The binder covered a surface of strands, flanked on one side by arginine-bearing loops and on the other by helices with both hydrophobic and polar side chains. This surface belonged to the target, a Bacteriocin-protection, YdeI or OmpD-Associated protein from the Terrabacteria group.

Target sequence: MERDEQASNPATPVPPSSSSHPATWNFDYPVYHAETRAQVRAWLLHNHRTAPGLWLCSWRTPTGRPRCPYPEVVEEAICVGWVDSTMNILDEERGLQLLAPRRPKSTWTRLNRQRVADMEAAGLMTEAGRRAVEAAKANGYWTILDPVEDLIEPDELARALDAEPAARAAWDAFPPSARKQMLWWVISAVREATRDKRIATIVTKAARGERAT

Starting minibinder, 92 residues: DDDDDDDLDDEDILFELAMALQAFSGNGSVQFSFNKEDFQFYSRRDLKRLLRVLRRAISQGINLSRDMARDFMRDNGISGSLAEALLSQLSR

Predicted starting complex, target first:
């Protein structure tokens, strides 16, 4: 009794699963305000198997109020097989980060693979997180971004750029981040016709000094 | 690779970029939404470099049009869907 009463934290705002919000915000997922990593982790451990997602609400950094840093939010999501996605603003002082269970074809950056290793070493990884990692290893999505992160051109794109010297010169001069975006755009095409069209668009626009995406 | 703003996370950098751009619009409300695919290939360094340039322009009293903001973004390696998401914070 005594410890619980003294440990009361009314200043830790834990909004209910839904909060008052503008009418333009339709929250199909619980909204939860967390001020610490422990609160983020506790919510995820309790809810990750049953909740369809979470709008994680946080004080924005300029307020000077406590928050779980974004990299730590990502780490805790990884620990339970969830992923971050859409970011929104709730109001002038509070941001929203959507967390949801990973879909089977969710991609993994090298940074997030390192985070898995870090979370295993720290003893924080759960079995649900491990299952998400094993599924990605089995379906190829664990490493599908590696060629993009390495700026490796698919053969057909490389040939098309080489056939147009103005396009090749412009492509080589684009910043790495722009090239990675366009490489992923090509690689992620499900249909060959879509892939071919995206390659043609990249080459045509690059010949004019423009980025396709 | 020394980063001047190492204590900022990626979410805050995107919010700060949106807020810096909105300073030029005179708009009284902030409304933005970013999908992870818009920013997943940008480094923290890329985003911080742009933020530094924008803050310098604000401190110097420079008015930015949408076209000038696009040019600043391009010159600092920000383009595509992320640039368009950031530009949506400008009213005109």
């Amino acid at each position: 009794m005594e410890r619980d009463e003294q440990a009361s934290n009314p200043a830790t705002p834990v909004p209910p699963s839904s909060s008052s919000h503008p009418a333009t915000w339709n929250f199909d997922y619980p909204v939860y305000h967390a001020e610490t990593r422990a609160q983020v982790r506790a919510w995820l451990l309790h809810n990750h198997r049953t909740a369809p997602g979470l709008w994680l609400c946080s004080w924005r950094t300029p307020t000077g109020r406590p928050r779980c840093p974004y990299p730590e939010v990502v780490e805790e999501a990884i620990c339970v097989g969830w992923v971050d996605s859409t970011m929104n603003i709730l109001d002038e002082e509070r941001g929203l980060q959507l967390l949801a269970p990973r879909r089977p074809k969710s991609t993994w950056t090298r940074l997030n693979r390192q985070r898995v290793a870090d979370m295993e070493a720290a003893g924080l990884m759960t079995e649900a997180g491990r299952r998400a990692v094993e599924a990605a290893k089995a379906n190829g999505y664990w490493t599908i971004l590696d060629p993009v992160e390495d700026l490796i051109e698919p053969d057909e794109l490389a040939r098309a750029l080489d056939a147009e010297p103005a396009a090749r010169a412009a492509w080589d001069a684009f910043p790495p981040s722009a090239r990675k975006q366009m490489l992923w755009w090509v690689i992620s095409a499900v249909r060959e016709a879509t892939r071919d069209k995206r390659i043609a668009t990249i080459v045509t626009k690059a010949a004019r000094g423009e980025r396709a995406t | 690779d020394d980063d001047d703003d190492d204590d900022l996370d990626d979410e805050d950098i995107l919010f700060e970029l949106a807020m810096a751009l909105q300073a030029f619009s005179g708009n009284g409300s902030v409304q933005f939404s970013f999908n992870k695919e818009d920013f997943q290939f940008y480094s923290r360094r890329d985003l911080k470099r742009l933020l530094r340039v924008l803050r310098r322009a604000i401190s110097q009293g420079i008015n930015l049009s949408r076209d000038m903001a696009r040019d600043f973004m391009r010159d600092n390696g920000i383009s595509g869907s992320l640039a368009e998401a950031l530009l949506s914070q400008l009213s005109r």

All structures and binding outcomes here were predicted by computer, and none was measured. Each step mutated the baseline, meaning the best binder so far.

## Step 1: Positions 11, 42 and 81

The binder bearing glutamate 11 to leucine, tyrosine 42 to lysine and serine 81 to leucine was predicted to greatly underperform the starting baseline. Glu11 had formed a salt bridge with target Arg67, Tyr42 had rested against target Ser177 and hydrogen-bonded to Gln181, and Ser81 had lacked a lasting partner. The variant could not be placed reliably on the target, so blaming the loss of those polar interactions was only an inference.

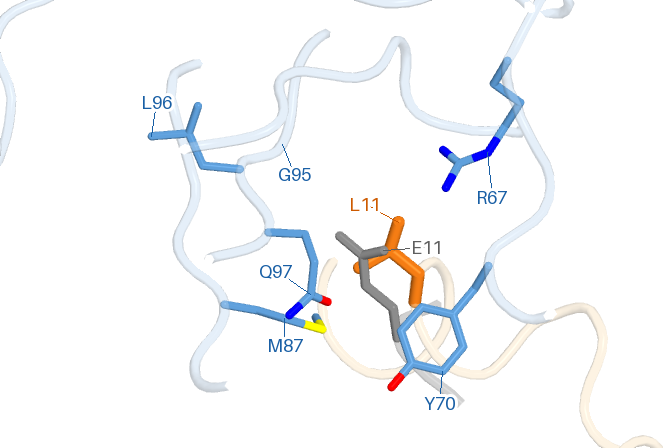
Glutamate 11 to leucine near target Arg67 and Met87, with the old side chain gray, the new one orange and target residues blue. Each close-up shows one of several predicted models, with close polar atoms joined by dashes; only those that persist from model to model count as bonds in the text.

## Step 2: Position 19

Against the baseline, methionine 19 to tyrosine was predicted to give a better binder. Met19 had made no consistent contact. Tyr19 lay against target Arg60, Ile89 and Glu92 and hydrogen-bonded to the backbone of Asp91 and Arg94. A broad ring tipped with a hydroxyl probably suited a site offering both packing surface and exposed backbone. The binder shifted, giving up Glu11's salt bridge, and this design became the baseline.

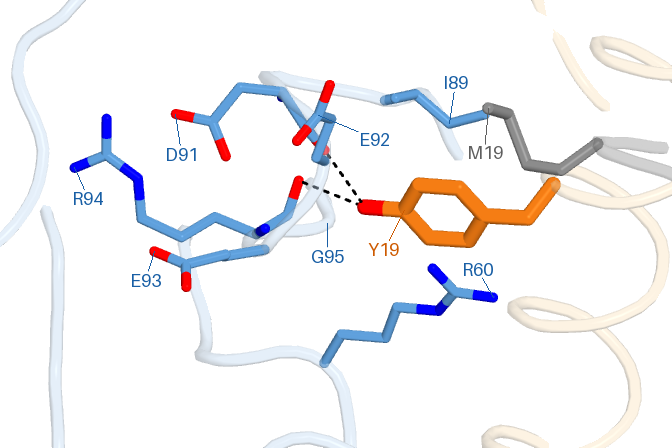
Methionine 19 to tyrosine near target Arg60, Ile89, Asp91 and Arg94, with the old binder laid onto the new pose.

## Step 3: Positions 12, 22 and 31

In predicted binding, aspartate 12 to serine, glutamine 22 to methionine and glutamine 31 to aspartate made the binder inferior to the baseline. Ser12 lost aspartate's salt bridge to target Arg67 and hydrogen bond to Thr61, while Asp31 let go of target Asn26. Met22 still touched target Ile89, leaving the shortened side chains as the likelier causes.

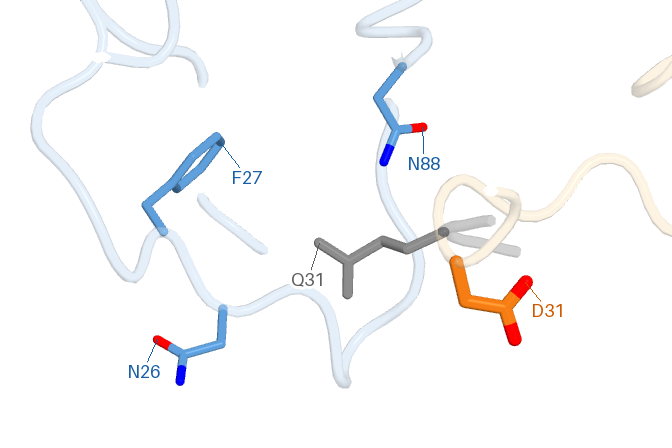
Glutamine 31 to aspartate near target Asn26, Phe27 and Asn88.

## Step 4: Positions 34, 36 and 81

The binder bearing phenylalanine 34 to isoleucine, lysine 36 to leucine and serine 81 to aspartate performed like the baseline in the predictions, and was not kept. Ile34 retained the backbone hydrogen bond to target Met87. Leu36 traded lysine's bonds to target Asp84 and Tyr70 for packing and a backbone bond to Ser85, while Asp81 formed a salt bridge with target Arg211. Gains and losses may have cancelled.

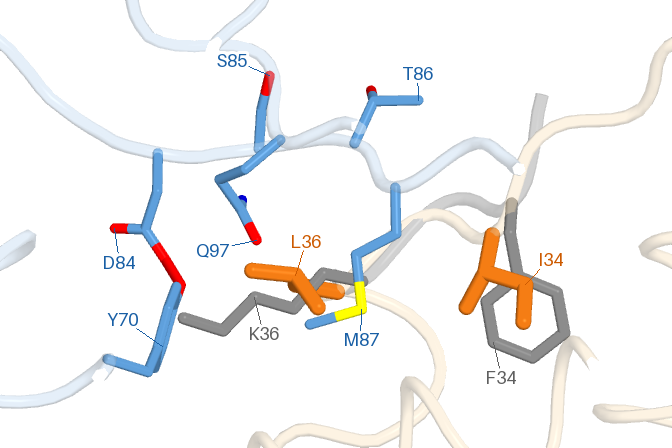
Lysine 36 to leucine and phenylalanine 34 to isoleucine near target Asp84, Ser85 and Met87.

## Step 5: Position 19

Tyrosine 19 to valine was predicted to leave a far poorer binder than the baseline. Val19 touched only target Arg60, losing Ile89, Glu92 and the hydrogen bonds to the target backbone. Valine is short and has no hydroxyl, so this lone mutation suggested that the site rewarded tyrosine's reach and polar tip.

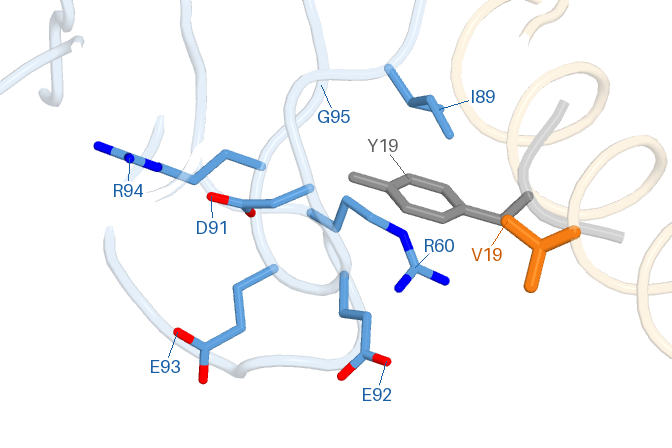
Tyrosine 19 to valine near target Arg60, Ile89 and Glu92.

## Step 6: Positions 11, 41 and 79

In modelled binding, glutamate 11 to tryptophan, phenylalanine 41 to methionine and serine 79 to arginine made the binder far inferior to the baseline. Glu11 had lain against target Tyr70 and Met87, and Phe41 among target Val148, Lys180, Gln181 and Trp184. Ser79 had only grazed target Arg211. No trustworthy complex emerged, though crowding at 11 or losing the ring at 41 were plausible causes.

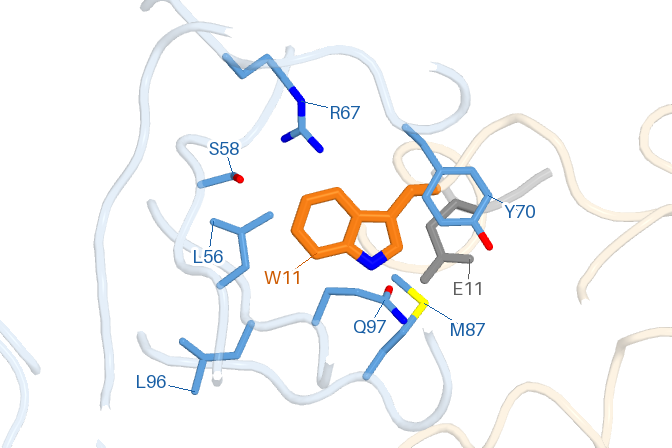
Glutamate 11 to tryptophan near target Arg67, Tyr70 and Met87.

## Step 7: Positions 15, 31 and 35

The binder bearing phenylalanine 15 to leucine, glutamine 31 to histidine and asparagine 35 to histidine was predicted to outperform the baseline, and replaced it. Leu15 kept target Met87 and Gly95 but released Leu96 and Gln97. His31 left target Asn26 to lie against Pro22 and Trp25, while position 35 still just brushed target Thr86. The new ring packing at 31 may have helped, but no mutation was tested alone.

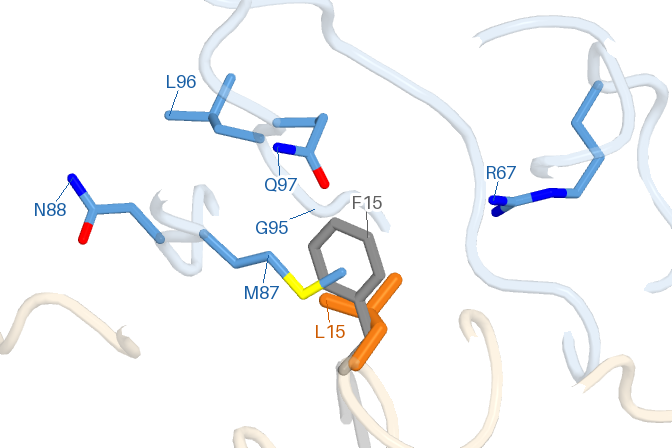
Phenylalanine 15 to leucine near target Met87, Gly95, Leu96 and Gln97.

## Step 8: Positions 15, 36 and 41

Against the baseline, leucine 15 to phenylalanine, lysine 36 to arginine and phenylalanine 41 to alanine were predicted to give a much poorer binder. Its placement was too uncertain to reveal new contacts. Earlier baselines had accommodated Phe15, and Arg36 preserved the charge that had paired with target Asp84. Suspicion therefore fell on Ala41, too small to replace a ring against target Val148 and Trp184.

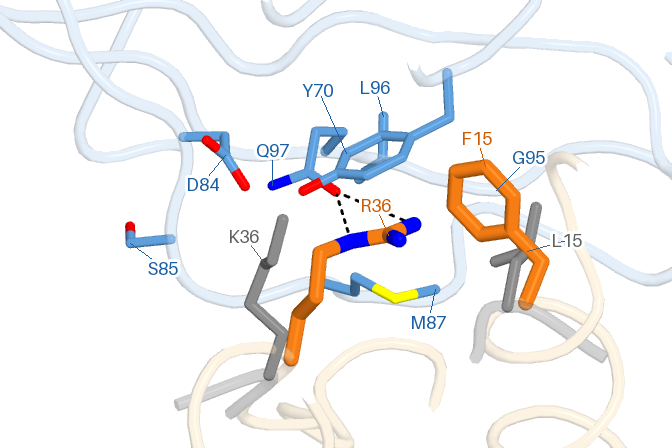
Lysine 36 to arginine and leucine 15 to phenylalanine near target Asp84, Met87 and Gly95.

## Step 9: Positions 11, 15 and 32

In computed binding, glutamate 11 to arginine, leucine 15 to arginine and phenylalanine 32 to tyrosine left the binder far inferior to the baseline. Glu11 and Phe32 had made little or no contact in that baseline, whereas Leu15 had covered target Met87 and Gly95. A charge on that nonpolar patch may have been costly, but no dependable structure was available to show it.

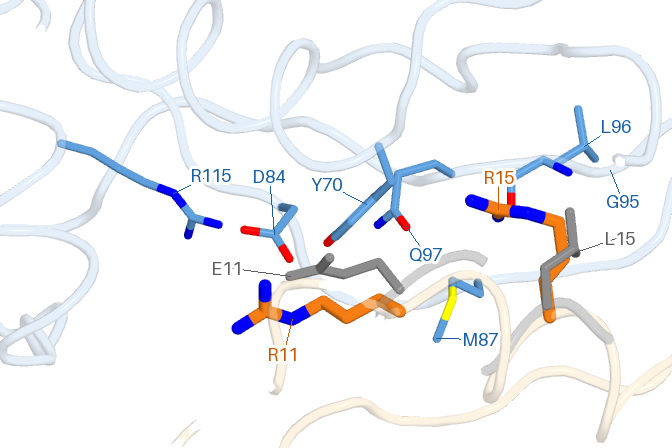
Leucine 15 to arginine and glutamate 11 to arginine near target Tyr70, Met87 and Gly95.

## Step 10: Positions 19, 31 and 38

The binder bearing tyrosine 19 to glutamate, histidine 31 to isoleucine and aspartate 38 to glutamine was predicted to fall far short of the baseline. It found no convincing position on the target. Asp38 had been unengaged, but the rings at 19 and 31 had both made contacts. Besides lacking tyrosine's ring, Glu19 might have been repelled by target Asp91 and Glu92.

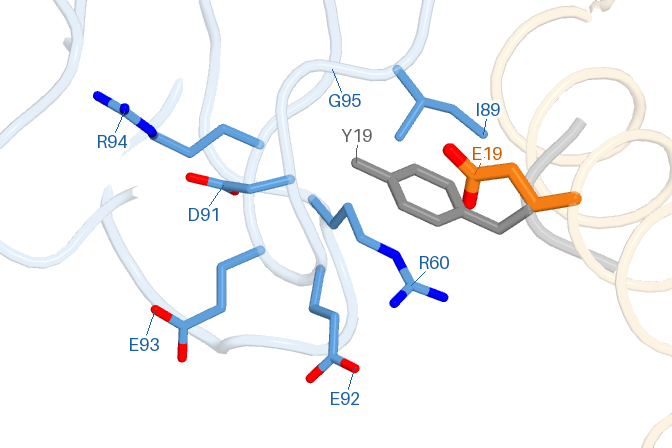
Tyrosine 19 to glutamate near target Arg60, Asp91 and Glu92, with the variant laid onto the earlier pose.

## Step 11: Position 33

Serine 33 to threonine was predicted to yield a poorer binder than the baseline. Ser33 had hydrogen-bonded to target Asn88, whereas Thr33 leaned on target Thr86. Farther away, Tyr42 lost its hold on target Gln181, and Ser81 on target Arg211. The extra methyl group may have nudged the binder's loop out of alignment.

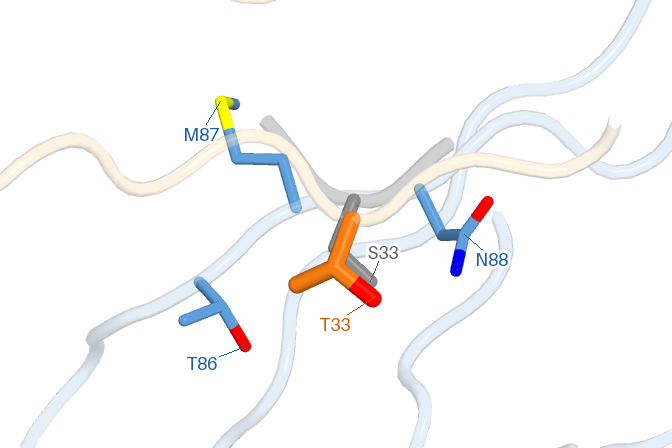
Serine 33 to threonine near target Thr86, Met87 and Asn88.

## Step 12: Positions 16, 32 and 81

In expected binding, glutamate 16 to leucine, phenylalanine 32 to tryptophan and serine 81 to aspartate made the binder far inferior to the baseline. Leu16 lost the salt bridge to target Arg60, Trp32 merely skimmed target Asn88, and Asp81 paired with target Arg211. The binder also shifted, and Asp12's salt bridge to target Arg67 broke. Losing the first helix's charge pairs probably outweighed the gain.

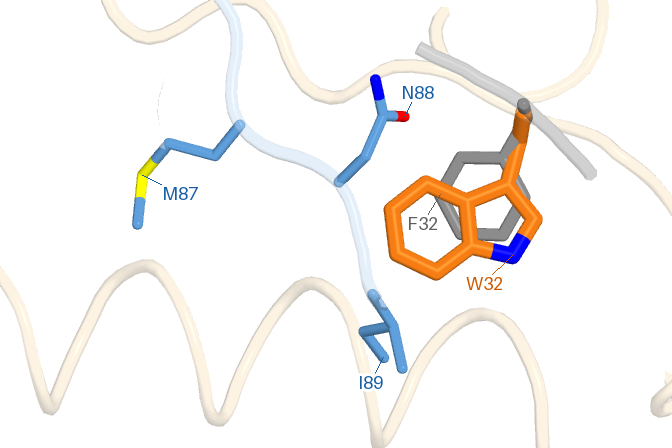
Phenylalanine 32 to tryptophan near target Met87, Asn88 and Ile89.

## Step 13: Position 36

The binder bearing lysine 36 to threonine was predicted to perform like the baseline, which stayed in place. Thr36 gave up the bonds to target Asp84 and Tyr70, but hydrogen-bonded to the backbone of target Ser85 and touched Met87. As in step 4, backbone pairing apparently made up for the salt bridge.

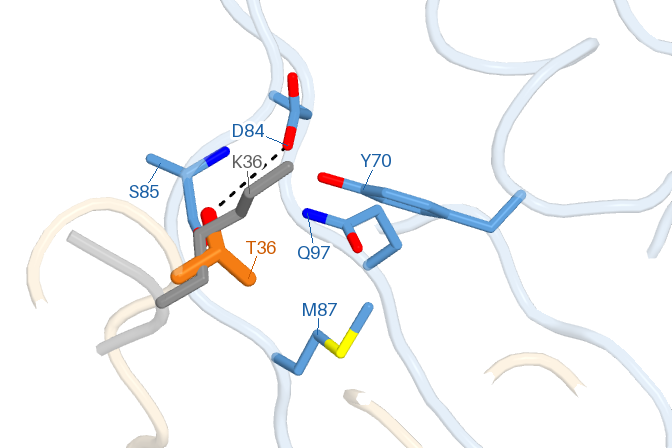
Lysine 36 to threonine near target Tyr70, Asp84 and Ser85.

## Step 14: Positions 8, 34 and 46

Against the baseline, leucine 8 to methionine, phenylalanine 34 to isoleucine and aspartate 46 to glutamate were predicted to give a better binder, and all were kept. Position 8 remained without a steady partner, and Ile34 preserved the backbone bond to target Met87. The longer Glu46 hydrogen-bonded to target Ser177, which Asp46 had not engaged. That bond was a plausible contributor, although no variant isolated it.

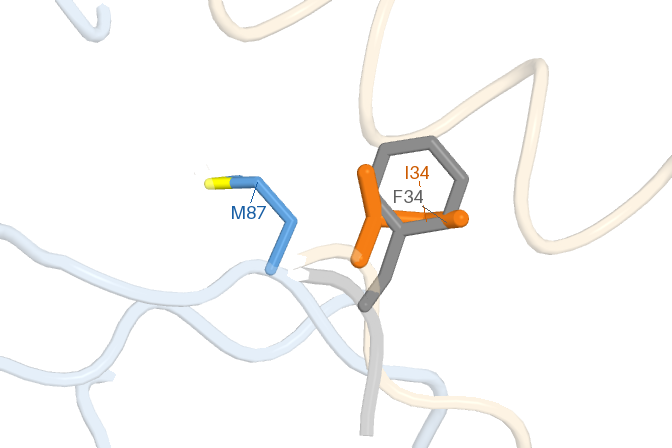
Phenylalanine 34 to isoleucine beside target Met87.

## Step 15: Position 42

In predicted binding, tyrosine 42 to tryptophan made the binder inferior to the baseline. Tyr42 had lain against target Ser177 and Gln181, hydrogen-bonding to the latter. Trp42 hardly reached Ser177, and the binder shifted. The bulkier ring, lacking a hydroxyl, presumably fitted this polar surface less well.

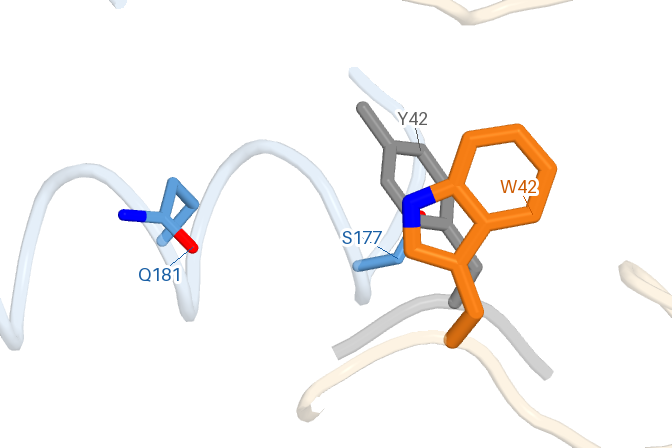
Tyrosine 42 to tryptophan near target Ser177 and Gln181.

## What the predictions favored

The best design came from step 14, carried the mutations of steps 2 and 7 as well, and was predicted to bind far better than the start.

Final sequence: DDDDDDDMDDEDILLELAYALQAFSGNGSVHFSIHKEDFQFYSRRELKRLLRVLRRAISQGINLSRDMARDFMRDNGISGSLAEALLSQLSR

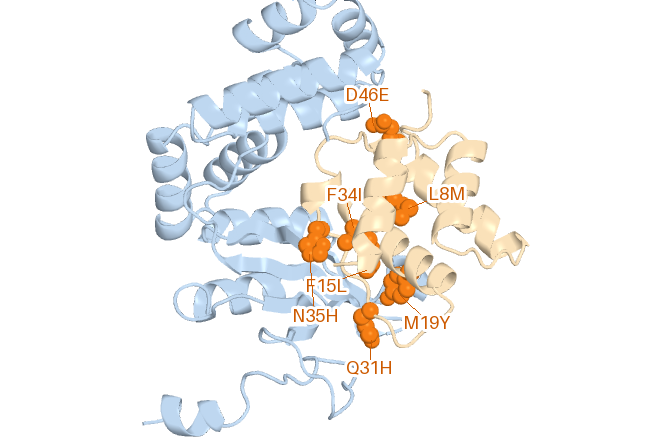
The final complex, with the target pale blue, the binder pale orange and side chains that differ from the start as orange spheres.

The clearest preferences came from single mutations. The predictions favored tyrosine at binder position 19, reaching the backbone of target Asp91 and Arg94, a small serine at 33 facing target Asn88, and tyrosine at 42 against target Gln181. Position 36 accepted lysine or threonine.

Grouped mutations gave weaker support for acidic side chains at 12 and 16 facing target Arg67 and Arg60, leucine at 15 over target Met87, and phenylalanine at 41 against target Trp184. Histidine at 31 and glutamate at 46 accompanied gains, while position 34 held its backbone bond with either phenylalanine or isoleucine.

The predictions argued against shrinking Tyr19 or enlarging Ser33 or Tyr42 and, less certainly, against removing the ring at 41, stripping acids from the first helix or adding arginines to it.